The target is a DUF2845 domain-containing protein from Acinetobacter, or possibly one domain of it. The site considered here combines a helical stretch, an adjoining glycine-rich loop, parts of nearby strands and the C-terminal tail. It mixes charged side chains with exposed hydrophobic ones.

Target sequence: MKKIIIMTCLYCLSYTGVWAKIPEHAFWNADRTLAVASEKKGKRTNLMLYIHRLSHLREIDISQVEGMNLGKLGLGRREYYDRIETTPIAWVQRNDGKFQVDIQTQVWKNGKRQTVKEYVVFDANGMVYWR

The binder is a nanobody, numbered sequentially along its chain rather than by an antibody convention.

Starting sequence: QVQLQESGGGLVQAGGSLRLSCAASGRTSSSLIMAWFRQTPGKEREFVAAINWSPGNTLYADSVKGRLTISRGNAKNTVSLQMNVLKPDDTAVYYCAAGNNGYWDDYDYWGQGTQVTVSS

Co-folded model of the target and the binder:
């Protein structure tokens, strides 16, 4: 009679191979290989990059680009806002192997809404590049 | 702790060019950002352009893209605003601003302003 030895791999739980679900409100590129979605990180916005082939999520740190939009409105980072929303609005084709997404920041303050646009350049690892 | 002095304003015909300069003195940091704002009477101050001193990245308001260029000047802690194809709508007092903390939306120091007038 052969005994079956079941070995539990305790290190399997420490691997970083977790498959990610498609983000809610994903904004797809034209061939649906990539998507971005906004995620609140405190009072500010970040982007999540979904890589469909890998089922992976990457953070894209857009804090500087969102700050540039607020700066264009003449608003300080210490000012009170009723609401800030930064969302992707377009994928832009590039010839250098990097990705580009246009973003829009909307700010509600004192009953007024202001809208400004910028773009972010990044790679498949979520690394942000100055354009 | 940082003092700003603008220069180069004046009267110019529409379609013309003008170069503004701003010099920062005092205690500046390696994270220095310098900017231009403008204001017309009865309106809120409007962002024009900014540059971080290191590495020299720039930011522009959409209304001035392609016509106005911010750059680092020859002297330490000096920036220039090259203004081309000027329109009457560019008439304003232009203010230099600076911040030491590396944030594009945080300016603690302001100059006195220099008048730019664009005649039709």
């Amino acid at each position: 009679m052969k005994k079956i030895i079941i070995m539990t791999c305790l290190y399997c739980l420490s691997y970083t191979g977790v498959w990610a679900k498609i983000p809610e409100h994903a904004f797809w590129n034209a061939d649906r290989t990539l998507a971005v979605a906004s995620e609140k990180k405190g009072k500010r916005t970040n982007l999540m990059l979904y890589i469909h082939r890998l089922s992976h999520l990457r953070e894209i740190d857009i804090s500087q680009v969102e700050g540039m939009n607020l700066g264009k409105l003449g608003l300080g980072r210490r000012e009170y806002y009723d609401r800030i929303e930064t969302t992707p609005i377009a994928w832009v084709q590039r010839n250098d192997g990097k990705f580009q997404v246009d973003i829009q920041t909307q700010v509600w303050k004192n009953g007024k809404r202001q809208t400004v646009k910028e773009y972010v350049v990044f790679d498949a690892n979520g690394m942000v590049y100055w354009r | 702790q940082v003092q700003l002095q603008e220069s180069g304003g004046g009267l110019v015909q529409a379609g013309g060019s003008l170069r503004l300069s701003c010099a920062a003195s005092g205690r500046t940091s390696s994270s220095l950002i310098m900017a231009w704002f403008r204001q017309t009477p009865g309106k809120e101050r409007e962002f024009v352009a900014a540059i971080n001193w290191s590495p020299g990245n720039t930011l522009y308001a959409d209304s001035v893209k392609g016509r106005l260029t911010i750059s680092r000047g020859n002297a330490k802690n000096t920036v220039s605003l090259q203004m081309n194809v000027l329109k009457p709508d560019d008439t304003a007092v232009y203010y230099c601003a600076a911040g030491n903390n590396g944030y594009w939306d945080d300016y603690d120091y302001w100059g006195q302003g220099t008048q730019v007038t664009v005649s039709s």

All structures and binding outcomes here are computed, and none is measured. Each trial alters the incumbent, the best design so far. The first incumbent is the starting nanobody, which has no reliable modelled placement on the target.

## Trial 1: T58A

T58A trims a threonine in the binder's CDR2 that has no known target partner. With this change, the binder is predicted to hold the target less firmly. Its placement remains uncertain, so no contact explains the decline, and the change is dropped.

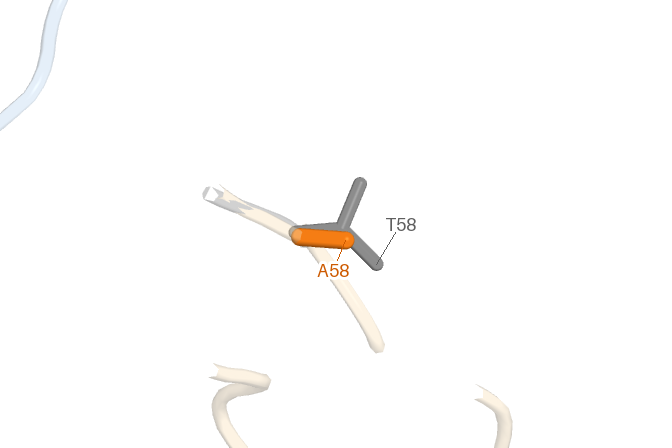
T58A, with the old binder overlaid on the new pose, has the old side chain in gray and the new in orange; target residues, blue in these close-ups, are too distant to appear. Here and below, any dashes link polar atoms that lie close in one sampled model; a bond that most other predictions lack is treated as absent in the text.

## Trial 2: L59I/D105G/D106K

L59I/D105G/D106K exchanges a CDR2 leucine for its isomer and replaces two CDR3 aspartates with glycine and lysine. None of the old residues has an established contact. Against the target, the combination makes for a worse predicted binder. The loop becomes more positive, but without a dependable complex no single change can be blamed.

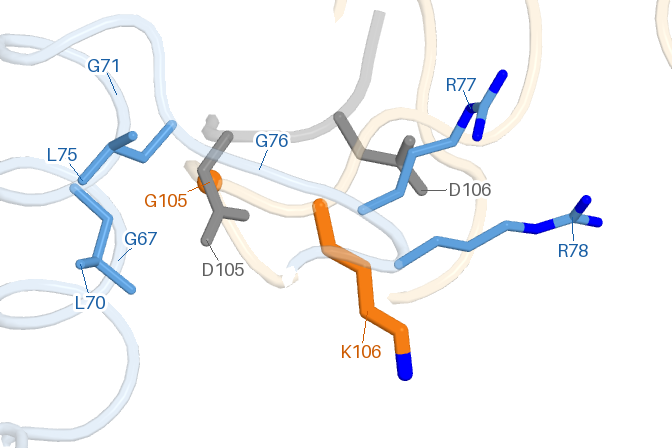
D105G/D106K beside target Gly67, Leu70, Gly71 and Leu75 through Arg78.

## Trial 3: Y103F/D108N

Y103F/D108N removes a hydroxyl and a negative charge from CDR3, at positions with no assignable partners. Grafting the pair onto the incumbent loosens its predicted grip. Both changes preserve side-chain shape fairly well, and neither yields an interpretable interface.

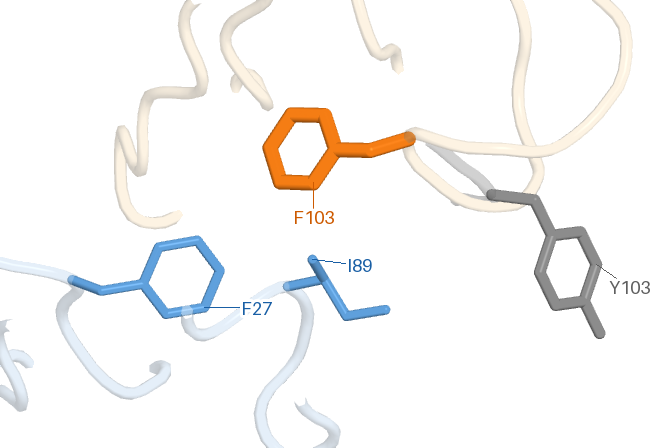
Y103F near target Phe27 and Ile89, with the old binder overlaid on the new pose.

## Trial 4: D105T

D105T replaces a CDR3 aspartate, whose contacts are unknown, with a neutral, branched residue. The binder is expected to hold the target less firmly. Losing the acid may matter, although there is no reliable geometry to support that inference.

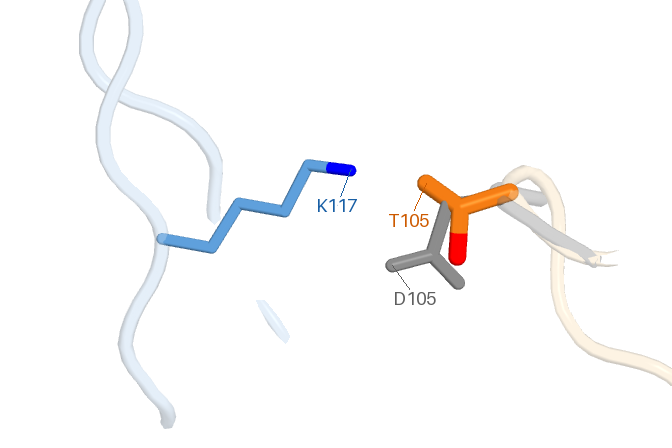
D105T near target Lys117, with the old binder overlaid on the new pose.

## Trial 5: T58V/Y103L

T58V/Y103L puts aliphatic side chains into CDR2 and CDR3 in place of two hydroxyl-bearing residues without defined contacts. The result is a worse binder in the prediction. These nonpolar groups do not settle the nanobody on any surface, and the incumbent stays.

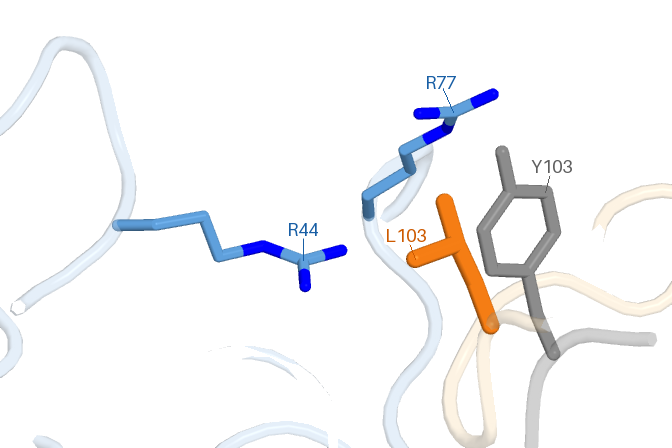
Y103L with target Arg44 and Arg77.

## Trial 6: D106P

D106P exchanges another CDR3 aspartate of unknown role for proline, which restricts the backbone. The change loosens the computed grip on the target. With placement still unresolved, the loss of charge cannot be separated from an effect on loop shape.

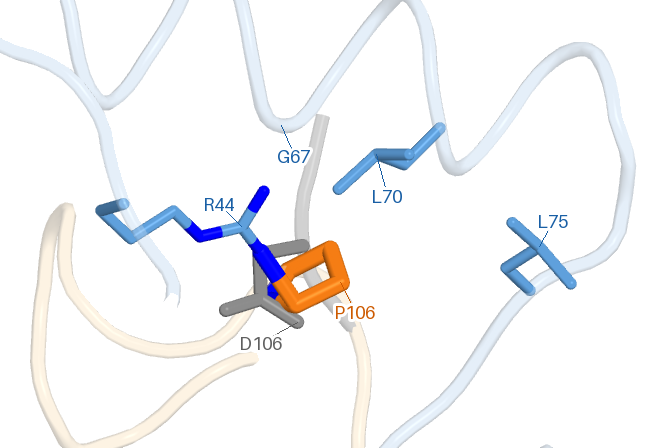
D106P near target Arg44, Gly67, Leu70 and Leu75, with the old binder overlaid on the new pose.

## Trial 7: D105S/D106E/D108E

D105S/D106E/D108E neutralizes one CDR3 aspartate and lengthens two others, none with an identified partner. The binder is predicted to hold the target less firmly. No trustworthy contacts emerge to say why, and the starting sequence remains the incumbent.

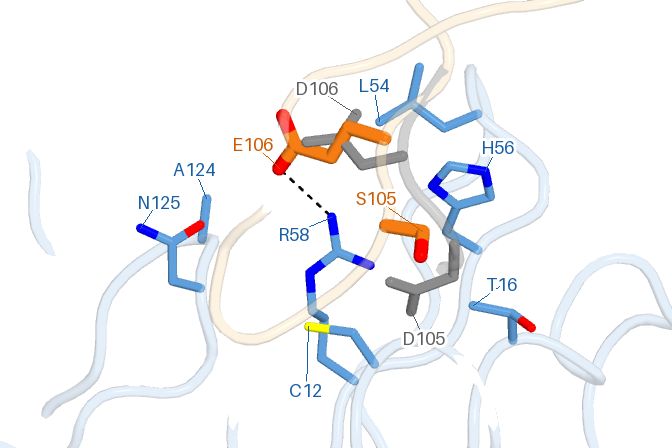
D105S/D106E near target residues including Leu54, His56 and Arg58, with the old binder overlaid on the new pose.

## Trial 8: D105E/D106Y

D105E/D106Y lengthens one CDR3 aspartate by a methylene and replaces its neighbour with an aromatic residue. Neither has a defined contact beforehand. Against the target, the pair makes for a far better predicted binder and becomes the incumbent.

The nanobody now has a credible placement. Its Glu105 forms a salt bridge with target Arg44 and rests against Leu70. Its Tyr106 lies against target Arg77 and Arg78 and hydrogen-bonds to the latter. Glutamate's extra reach plausibly brings the charges together, while tyrosine offers the arginines a flat face and a polar tip. This trial alone cannot divide the credit.

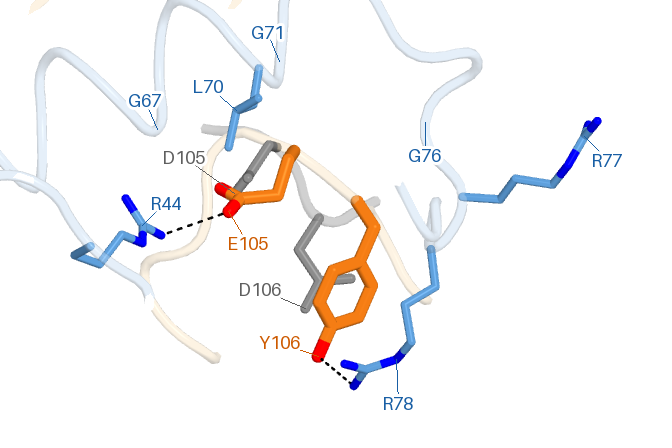
D105E/D106Y with target residues including Arg44, Leu70, Arg77 and Arg78.

## Trial 9: E105L

E105L substitutes leucine for the CDR3 glutamate that pairs with target Arg44 and touches Leu70. Grafting it onto the incumbent greatly loosens the predicted grip, and the reliable placement is lost.

Leucine could supply hydrophobic contact, but it cannot make the salt bridge. The charge pair therefore seems central to positioning this loop. Glu105 is retained.

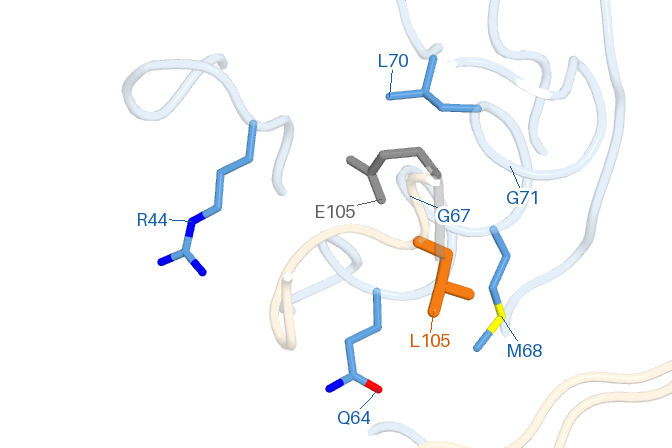
E105L with target Arg44 and the helical residues Gln64, Gly67, Met68, Leu70 and Gly71.

## Trial 10: L59S

L59S shrinks a CDR2 leucine that lies against target Met68, Lys72 and Glu118. With this change, the binder is predicted to hold the target more firmly, and it becomes the incumbent.

Ser59 keeps only the Met68 contact, while binder Glu105 gains one with target Gly67. A small polar residue may suit the two charged neighbours better than leucine and let the binder settle against the helix. Touching more residues need not mean fitting better.

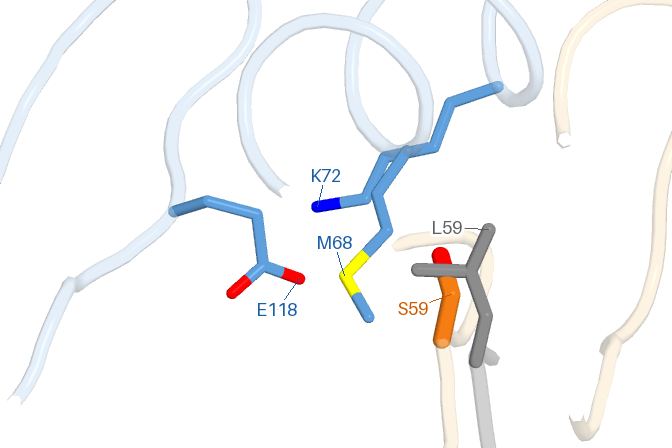
L59S with target Met68, Lys72 and Glu118.

## Trial 11: S31N/N57R/T58M

S31N/N57R/T58M changes one CDR1 and two CDR2 positions. Binder Ser31 has no persistent contact, and Thr58 only grazes target Met68. Binder Asn57 lies against target Trp130 and hydrogen-bonds to the backbone of Arg131. The combination makes for a better predicted binder and is carried forward.

Arg57 forms a salt bridge with target Glu118, lies along Met68, Tyr119 and Trp130, and hydrogen-bonds to the backbones of Tyr119 and Trp130. Asn31 still lacks a stable partner, and Met58 only brushes target Met68 and Glu118. Arginine's long stem and charged head offer the most plausible explanation, although N57R is not tested alone.

The binder also shifts. Its Trp104 meets target Trp130, while its Tyr106 gains a hydrogen bond and Asp108 a salt bridge, both with target Arg77. In the framework, Phe37 leaves target Leu75 and Gly76, and Glu44 leaves Leu75.

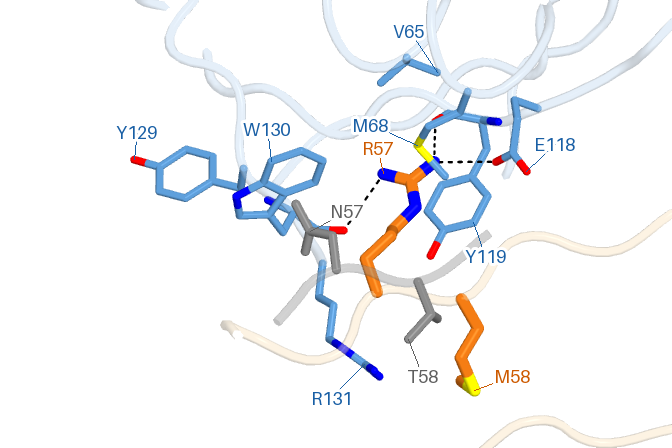
N57R/T58M with target residues including Met68, Glu118, Tyr119, Trp130 and Arg131.

## Trial 12: P55L/R57K/S59R

P55L/R57K/S59R reworks CDR2. Binder Pro55 rests on target Trp130, Arg57 makes the network just described, and Ser59 by now hydrogen-bonds to target Glu118. Grafting the three changes onto the incumbent sharply loosens its predicted grip, leaving no dependable placement.

Lysine keeps the charge but lacks arginine's planar array of hydrogen-bond donors. Arginine may crowd position 59, and leucine removes proline's backbone restraint. Any of these could contribute, and all are discarded.

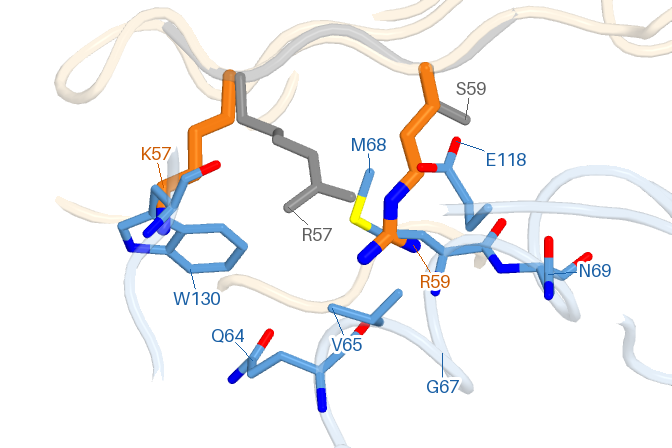
R57K/S59R, overlaid on the earlier design's pose, near target residues including Met68, Glu118 and Trp130.

## Trial 13: G102E

G102E adds an acidic side chain to a CDR3 glycine that just reaches target Gln64. The binder is expected to hold the target less firmly, so the glycine stays.

Glu102 makes the same marginal contact and finds no charge partner. Binder Trp104 loses its hydrogen bond to Gln64, although Ser59 gains one to target Lys72 and Tyr107 meets Gly71. Glycine may permit a loop shape that positions Trp104 better.

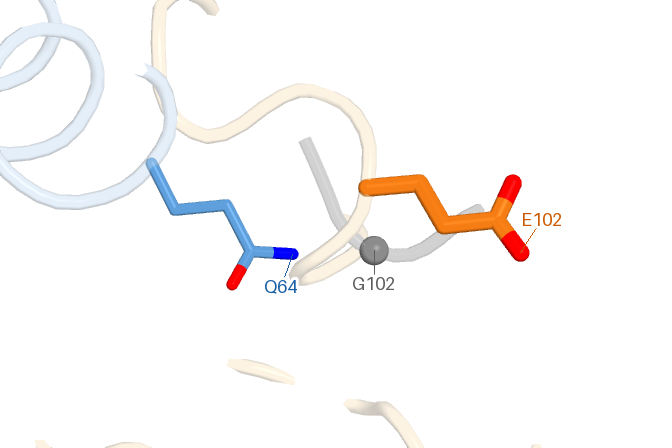
G102E with target Gln64.

## Trial 14: G102E/Y103R

G102E/Y103R alters the same glycine near target Gln64 together with the adjacent tyrosine, which has no lasting target contact. The pair makes for a far worse predicted binder and is dropped.

Glu102 has no regular partner, and Arg103 sits close to target Arg77. Binder Trp104 loses its hydrogen bond to Gln64, and Tyr106 loses its own to Arg77. A new salt bridge from binder Asp62 to target Lys117 does not compensate. The decline exceeds that of G102E alone, pointing to Y103R and probably to repulsion between the arginines.

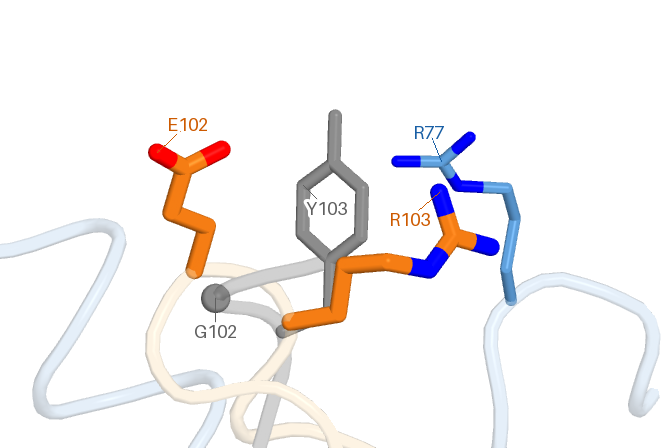
G102E/Y103R with target Arg77.

## Trial 15: Y106T

Y106T removes the CDR3 ring that lies against target Gly76 and Arg77 and hydrogen-bonds to Arg77. The change loosens the modelled grip, and tyrosine is kept.

Thr106 scarcely reaches Arg77. Binder Tyr103 and Glu105 now contact that arginine, the latter through a salt bridge, but Asp108 loses its bridge to it and Trp104 leaves target Gly67. Threonine appears too small to cover this target loop, and the rearrangement does not make up the difference.

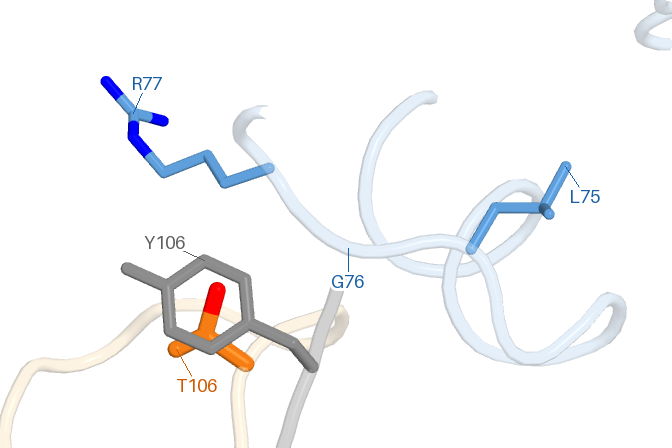
Y106T with target Leu75, Gly76 and Arg77.

## Trial 16: G56S

G56S adds a small side chain to a CDR2 glycine that lightly touches target Arg131. The binder is predicted to hold the target about as firmly, and the incumbent stands.

Ser56 meets target Trp130 and gains a backbone hydrogen bond with Arg131. At target Gly71, binder Glu105 adds a backbone-to-backbone hydrogen bond and Tyr107 adds a contact. However, binder Pro55 leaves Trp130, and Trp104 loses its contacts with Gln64 and Gly67. Gains and losses seem to cancel.

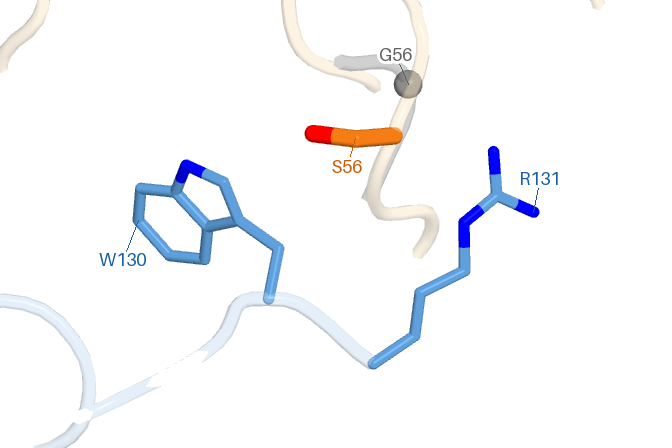
G56S with target Trp130 and Arg131.

## The final design

The best design comes from trial 11 and carries S31N/N57R/T58M/L59S/D105E/D106Y. It is predicted to bind far better than the start, with a confidently modelled interface.

Final sequence: QVQLQESGGGLVQAGGSLRLSCAASGRTSSNLIMAWFRQTPGKEREFVAAINWSPGRMSYADSVKGRLTISRGNAKNTVSLQMNVLKPDDTAVYYCAAGNNGYWEYYDYWGQGTQVTVSS

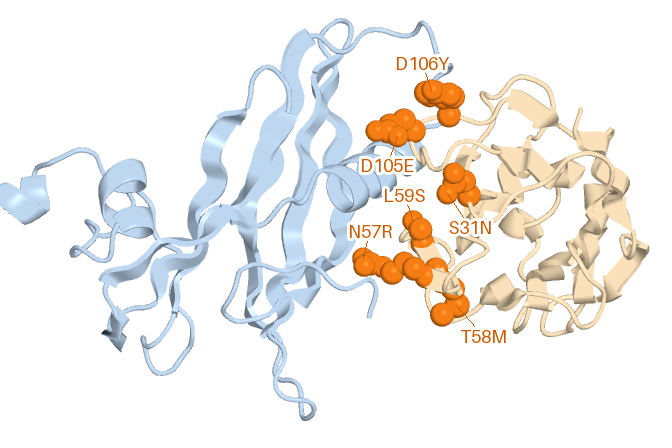
The final complex, with the target pale blue, the binder pale orange and side chains that differ from the start as orange spheres.

## What the target wants

The predictions favor a CDR3 that answers the target's arginines with acids and an aromatic ring. Binder Glu105 pairs with Arg44, while binder Tyr106 and Asp108 engage Arg77. Binder Trp104 supplies a broad surface against target Gly67, Met68 and Trp130, with a hydrogen bond to Gln64.

In CDR2, they favor an arginine at 57 and a small polar residue at 59, both directed at target Glu118, with Pro55 against target Trp130. Framework Phe37 and Phe47 border the interface at target Gly74 and Lys72, respectively. Support is most direct for Ser59, Glu105 and Tyr106, each compared through a single change.

The predictions argue against trading the acid at binder position 105 for leucine, shrinking the ring at 106, putting glutamate at 102 or bringing a positive charge at 103 near target Arg77. They also favor keeping the CDR2 arrangement of Pro55, Arg57 and Ser59 intact.